The target, a bacteriophage protein from Enterobacterales, had this sequence: MISSKEMLDFARGSYSKFDAAGYICLSEEVEYRTCARSAYYALYHYLKSIADKLPGSYEDVSSHEKVIRKLLNSGDPKLMDLAQKMISTRKTRVRADYHIDKNFGKSEAYKILRIVEKIFKDAELSEGEVLDS

The starting design, a 94-residue minibinder, had this one: SEEAKKVYKEIEELLKELVELFKDYDAKDKEKVEKFMKVALEYNERIKELDKLVEDENEFYNLAEKLEDRYSEVIDFVRLIIQQHIIKKRKENN

Predicted structure:
Amino acid sequence: MISSKEMLDFARGSYSKFDAAGYICLSEEVEYRTCARSAYYALYHYLKSIADKLPGSYEDVSSHEKVIRKLLNSGDPKLMDLAQKMISTRKTRVRADYHIDKNFGKSEAYKILRIVEKIFKDAELSEGEVLDS
Amino acid sequence: SEEAKKVYKEIEELLKELVELFKDYDAKDKEKVEKFMKVALEYNERIKELDKLVEDENEFYNLAEKLEDRYSEVIDFVRLIIQQHIIKKRKENN
């Protein structure tokens, strides 16, 4: 289970490696943006591990778009639903990463964290049901 | 658009330069840090220009992510230092 505190702590720990760039203490907004990015990338890597096992070849598009297209074209309603959640969180991640001139607040970071946490929690419960049977 | 393609190529060249600077990056070497920041800030200006030129959010997402696919390590670092620099400067000016 990934919590909002765990994502923020991870982002803060990653930044400390670069503190000699003169930015030892991150502003809260940078932390929220990093949290949203980290949450999205955790989801992306999880979904990529699933999509890599699916058929399909998509040239001249990003790796993120390839994952989305493979999941949408899978024919499996559960995977198609995950693709929609990836699409939604992708919009928030791009805003966090690239729209620096606009504010990015705690509620935006927590929204994406809640979506990703639920996806991972549901995946754990499904794995637990298999193990119990 | 031809203008967006030109800006995209400029971004690629800036990222190539950042990759080379990143290879021997030394956070304790003020000159290397300042040189890296200068190129990183120009990269950010070109990204903002590209975003305006393409207008379509999905087109911008795909283009930005294709750059991330090729330059992921340096972009992660560049993104963080640009954000901290710009947001910190915003607070100091207000």

The site was largely helical. It mixed charged target residues, including R37, R90, R93 and D97, with the nonpolar surfaces of target V94, Y98 and I100. The binder laid its third helix across it, with support from the second. All structures and outcomes described here were predicted by computation, and none was measured. Each step altered the baseline, the best design to that point. Residues belong to the binder unless identified as the target's.

Introduced into the starting design, A64L/R79L was a predicted improvement for binding. A64 had touched only target Y98, whereas leucine also reached target V94. R79 had formed a salt bridge with target D97, but lay close to the positive charge of target R37. L79 rested against both and added target Y98, which also gained a hydrogen bond from Y43. Fuller nonpolar packing and relief from repulsion probably outweighed the lost bridge, although neither swap could be credited alone. Both entered the baseline.

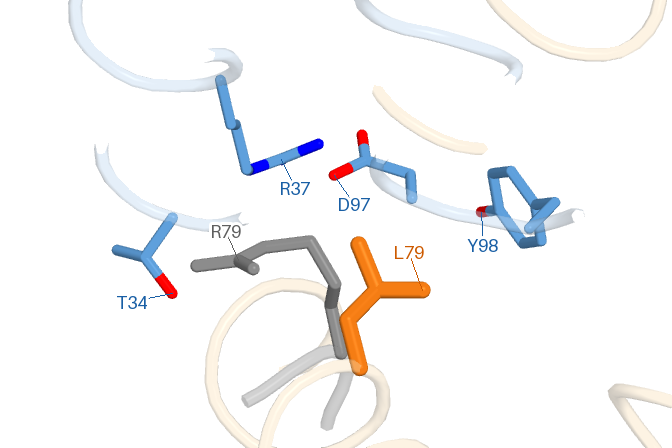
R79L beside target R37, D97 and Y98, with the old side chain in gray, the new one in orange and target residues in blue. The close-ups each come from a single predicted structure, whose polar contacts are dashed; only those that persist from model to model count as bonds in the text.

Under the A27P/S72H/Q83D/I87V variant, the modelled interaction was disfavoured. Q83 had lain against target R33 and I100 and hydrogen-bonded to the backbone of target D97. The shorter aspartate, which lacks an amide donor, traded these contacts for target V30 and a salt bridge with target R37. V87 lost target E29 and I100, P27 lost target A21, and position 72 stayed out of contact. The binder shifted on the site, and the baseline was kept.

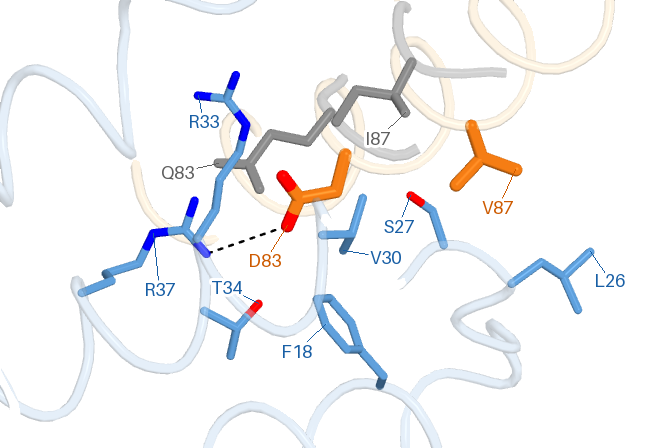
Q83D and I87V near target L26, V30, R33 and R37.

For L64Q/I86L, the prediction was a neutral change. Glutamine gave up target V94 but stayed against target Y98 and hydrogen-bonded to target R93 and Y98, so polar bonds may have compensated for lost packing. L86 covered target I100 as isoleucine had. Neither swap was carried forward.

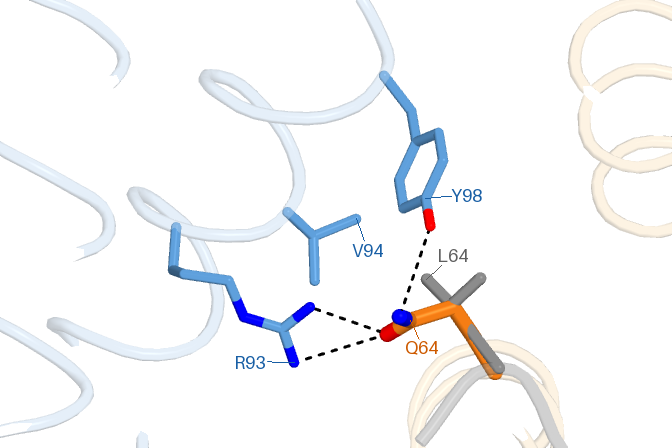
L64Q with target R93, V94 and Y98.

Introduced into the baseline, A27F/Y61E/N62P/Q83Y was a large setback for predicted binding. E61 gained a salt bridge with target K91, but P62 lost the hydrogen bonds that asparagine had made to target S62, and proline can also distort a helix. Y83 bonded to target D97, though no longer to its backbone, and left target I100. F27 lost target A21, and the binder moved. Disturbing both ends of the long helix probably cost more than the new bridge supplied.

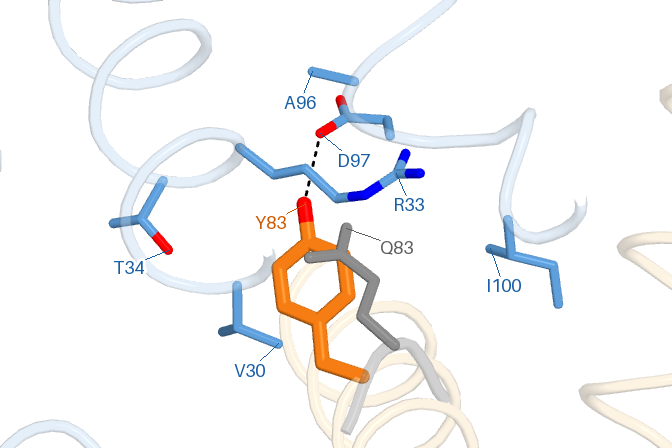
Q83Y among target V30, R33, D97 and I100.

With Y25Q/D76N/L79M/L80V, interaction was predicted to be disfavoured. N76 reduced a salt bridge with target R37 to a hydrogen bond, and M79 lost contact with the same arginine while keeping target D97 and Y98. The shorter V80 no longer reached target Y15, and Q25 left target A21. Several modest losses appeared to add up.

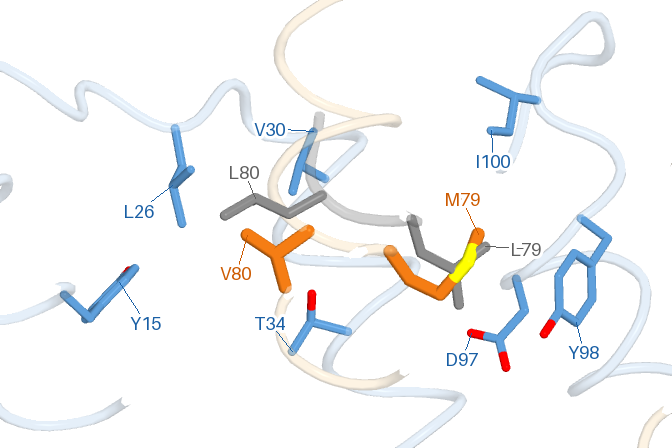
L80V and L79M with target Y15, L26, D97 and Y98.

The computed result for L79N/L80Y was a large setback. Of the leucine's partners, the small, polar N79 retained only target Y98. Y80 lost target Y15 and merely grazed target V30, so its bulk brought no extra packing. Y43 also parted from target Y98. The two leucines seemed better fitted to this stretch of the site.

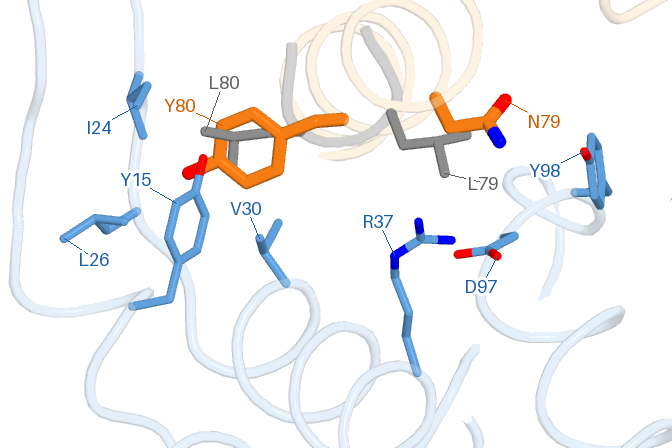
L80Y and L79N with target Y15, V30, R37 and Y98.

Made together, E65G/K66Q/L79T/L80A set predicted binding back. E65 had hydrogen-bonded to target S62, lain against target H64 and paired with target R90; glycine kept only a glancing contact with target S62. Q66 preserved the bond to the backbone of target D60 but lost target V61. T79 lost target Y98, and A80 made no stable contact. The binder shifted, plausibly because two separate patches had been pared down.

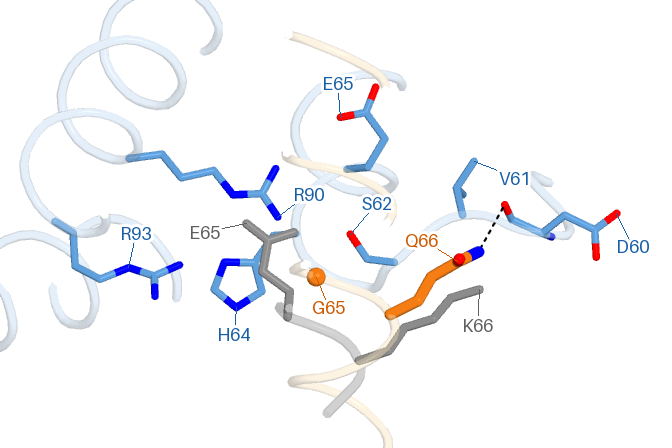
E65G and K66Q facing target D60, V61, S62, H64 and R90.

Under L79A/Q83S, the modelled interaction was strongly disfavoured. Alanine only brushed target R37 and lost target D97 and Y98. Serine touched target V30 but reproduced neither the glutamine's packing nor its bond to the target backbone. The binder again moved, suggesting that these side chains, a helical turn apart, helped to seat it.

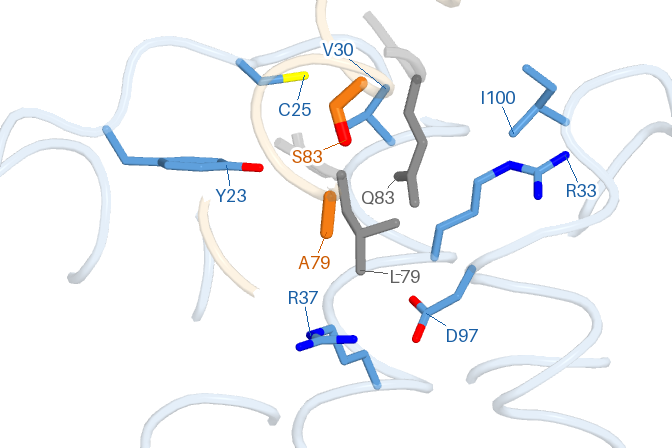
Q83S and L79A near target V30, R33, R37, D97 and I100.

For D51E/N58S/L64K/E65S, the prediction was a large setback. K64 lost target V94 and placed a positive charge near target R93, while S65 gave up the salt bridge with target R90. Adding a base and removing an acid probably suited this arginine-rich patch poorly. E51 gained a hydrogen bond to target H99, and position 58 remained marginal.

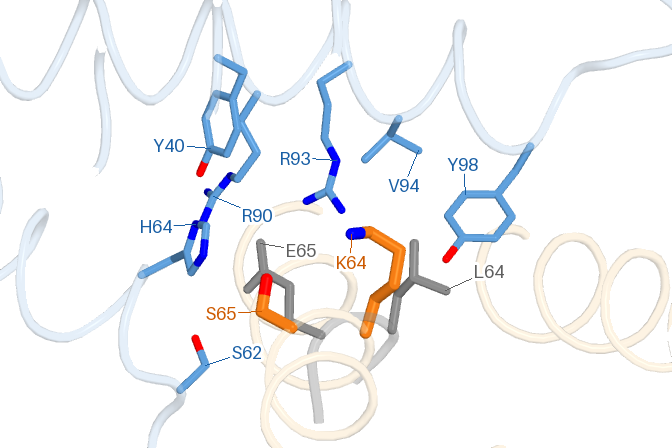
E65S and L64K with target S62, R90, R93 and V94.

Introduced into the same baseline, L64M/E65S/F77L/L79K was a large setback for computed binding. K79 restored a salt bridge with target D97, but at the price of lying near target R37 and R93, a likely source of repulsion. M64 lost target V94, and L77 lost the ring's contacts with target F18 and A21. S65 replaced the glutamate's interactions with a hydrogen bond to target R93.

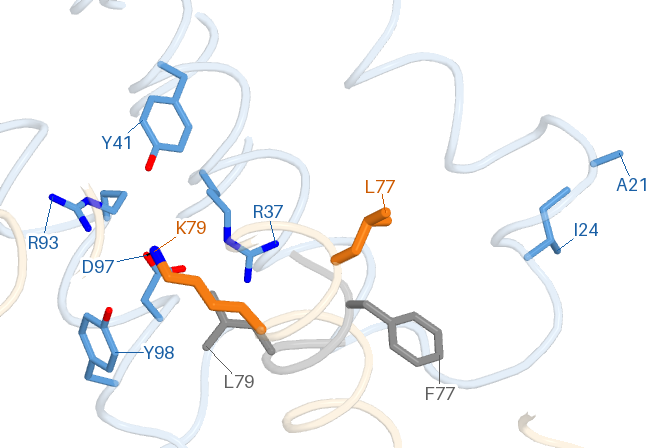
L79K and F77L with target A21, R37, R93 and D97.

With Y25F/L79H/Q83M/I86A, interaction was expected to be disfavoured. H79 hydrogen-bonded to target Y98 and the backbone of target D97 but left target R37. M83 lay against target V30 and R33, without the glutamine's backbone bond or its contact with target I100. F25 lost target A21, whereas A86 still reached target I100. The histidine's new bonds apparently did not offset the losses.

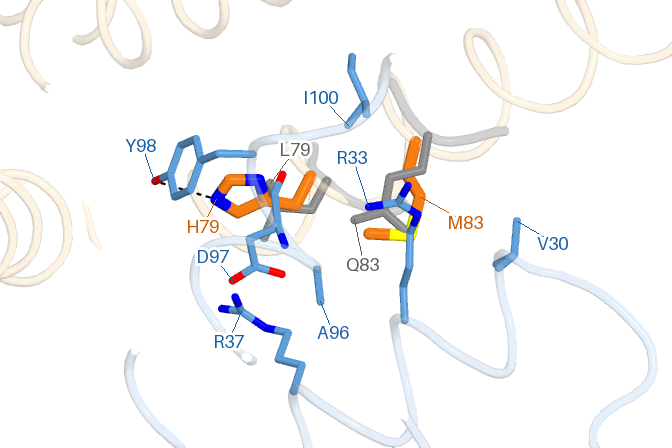
Q83M and L79H among target V30, R33, D97 and Y98.

The modelled outcome of Y25W/E65S/I86L/R90D was a large setback. W25 and L86 kept their predecessors' partners, which pointed to the other swaps. S65 retained only target H64. The binder's R90 had paired with target E29 and bonded to the backbone of target I100; aspartate, shorter and opposite in charge, made no lasting contact. A salt bridge thus vanished near each end of the helix.

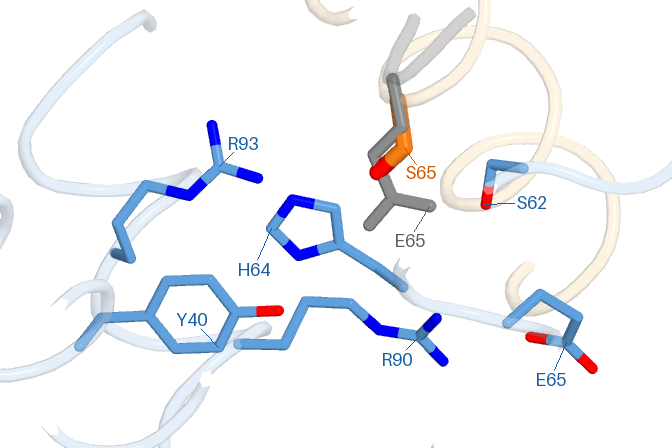
E65S facing target S62, H64, R90 and R93.

Applied to the baseline, A27V/K48A/L79V/K91E was a setback for predicted binding. A48 removed a salt bridge with target D101, and the shorter V79 lost target R37 while keeping target D97 and Y98. V27 only skimmed target A20 and A21, and position 91 remained peripheral. The losses at 48 and 79 were plausible causes, but the step did not separate them.

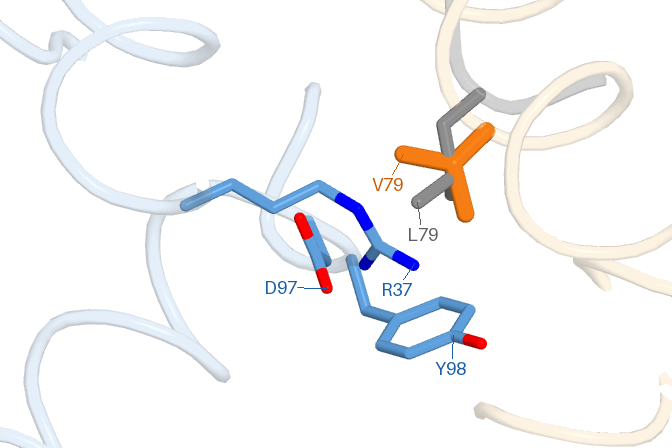
L79V beside target R37, D97 and Y98.

Under A27H/F60Y/D76E/I82V, the computed interaction was favoured. H27 rested on target A21 as alanine had, and Y60 made only glancing contacts with target V94 and Y98. E76 lost the salt bridge with target R37, and V82 drew back from target I100. These contacts did not explain the gain, although they suggested that the bridge from position 76 was dispensable. All four swaps entered the baseline.

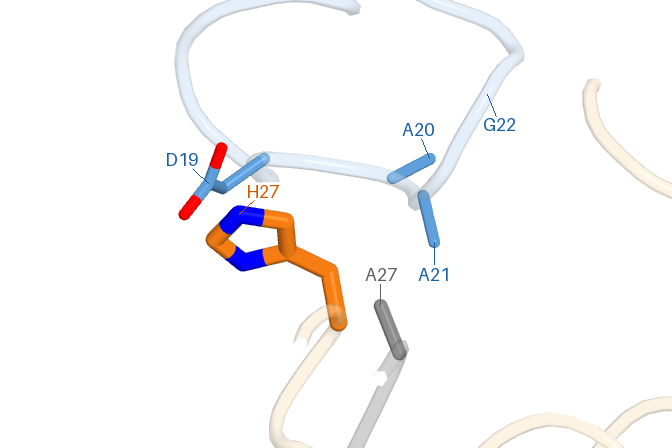
A27H next to target D19, A20, A21 and G22.

For F22L/Y25G/E73R/I75T, the prediction against this new baseline was a large setback. E73 had lain against target F18, and the other three residues had touched the target lightly; none of the replacements held a contact. Y43 also lost target Y98, and E68 lost a salt bridge with target R37. Shrinking three hydrophobic side chains may have unsettled the binder's own fold, since the direct losses were small.

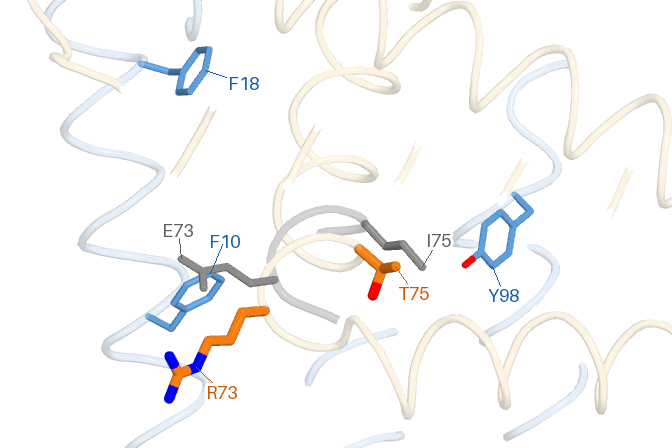
E73R and I75T with target F10, F18 and Y98.

Introduced into that baseline, E68M/L79I was a predicted setback for binding. Although close to the like charge of target D97, E68 had bridged target R37 and R93 and hydrogen-bonded to target Y41. Methionine could do neither and only grazed the tyrosine. I79, branching nearer the backbone than leucine, lost target R37. E65 and E76 picked up bridges to target R93 and R37 respectively, apparently without making up the difference.

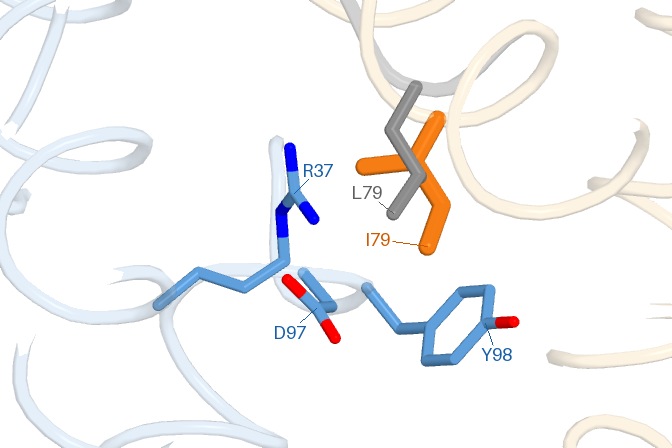
L79I beside target R37, D97 and Y98.

The best design carried A27H/F60Y/A64L/D76E/R79L/I82V. Its interface was modelled with confidence, and its predicted binding was far better than that of the starting design.

Its sequence was: SEEAKKVYKEIEELLKELVELFKDYDHKDKEKVEKFMKVALEYNERIKELDKLVEDENEYYNLLEKLEDRYSEVIEFVLLIVQQHIIKKRKENN

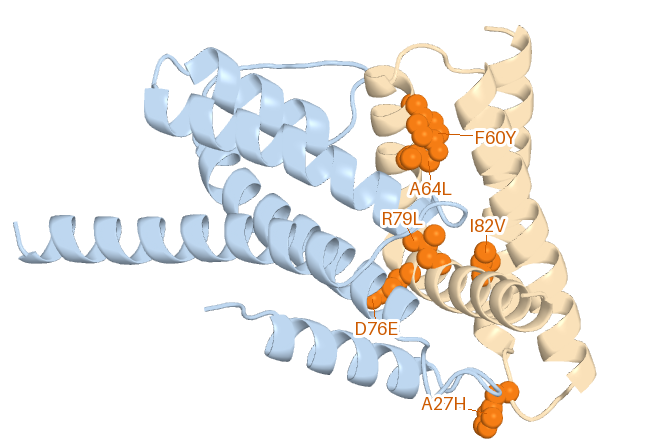
The final complex, with the target in pale blue, the binder in pale orange and side chains that differ from the start as orange spheres.

The predictions favoured a long helix that combined nonpolar packing with well-placed polar groups, though the swaps came in sets and individual preferences remain inferences. Leucine suited position 79, against target R37, D97 and Y98, and position 80, against target Y15; every step that replaced either fared worse. Position 64, over target V94 and Y98, took leucine and appeared to tolerate glutamine. The preferred polar residues were glutamates at 65 and 68 facing the target's arginines, asparagine at 62 and glutamine at 83 bonding to its backbone, and arginine at 90 opposite target E29. The predictions argued against positive charge at 64 or 79, proline at 62, shorter side chains at 65, 79, 80 or 83, and trimming the hydrophobic residues at 22, 25 and 75 merely because they made little contact with the target.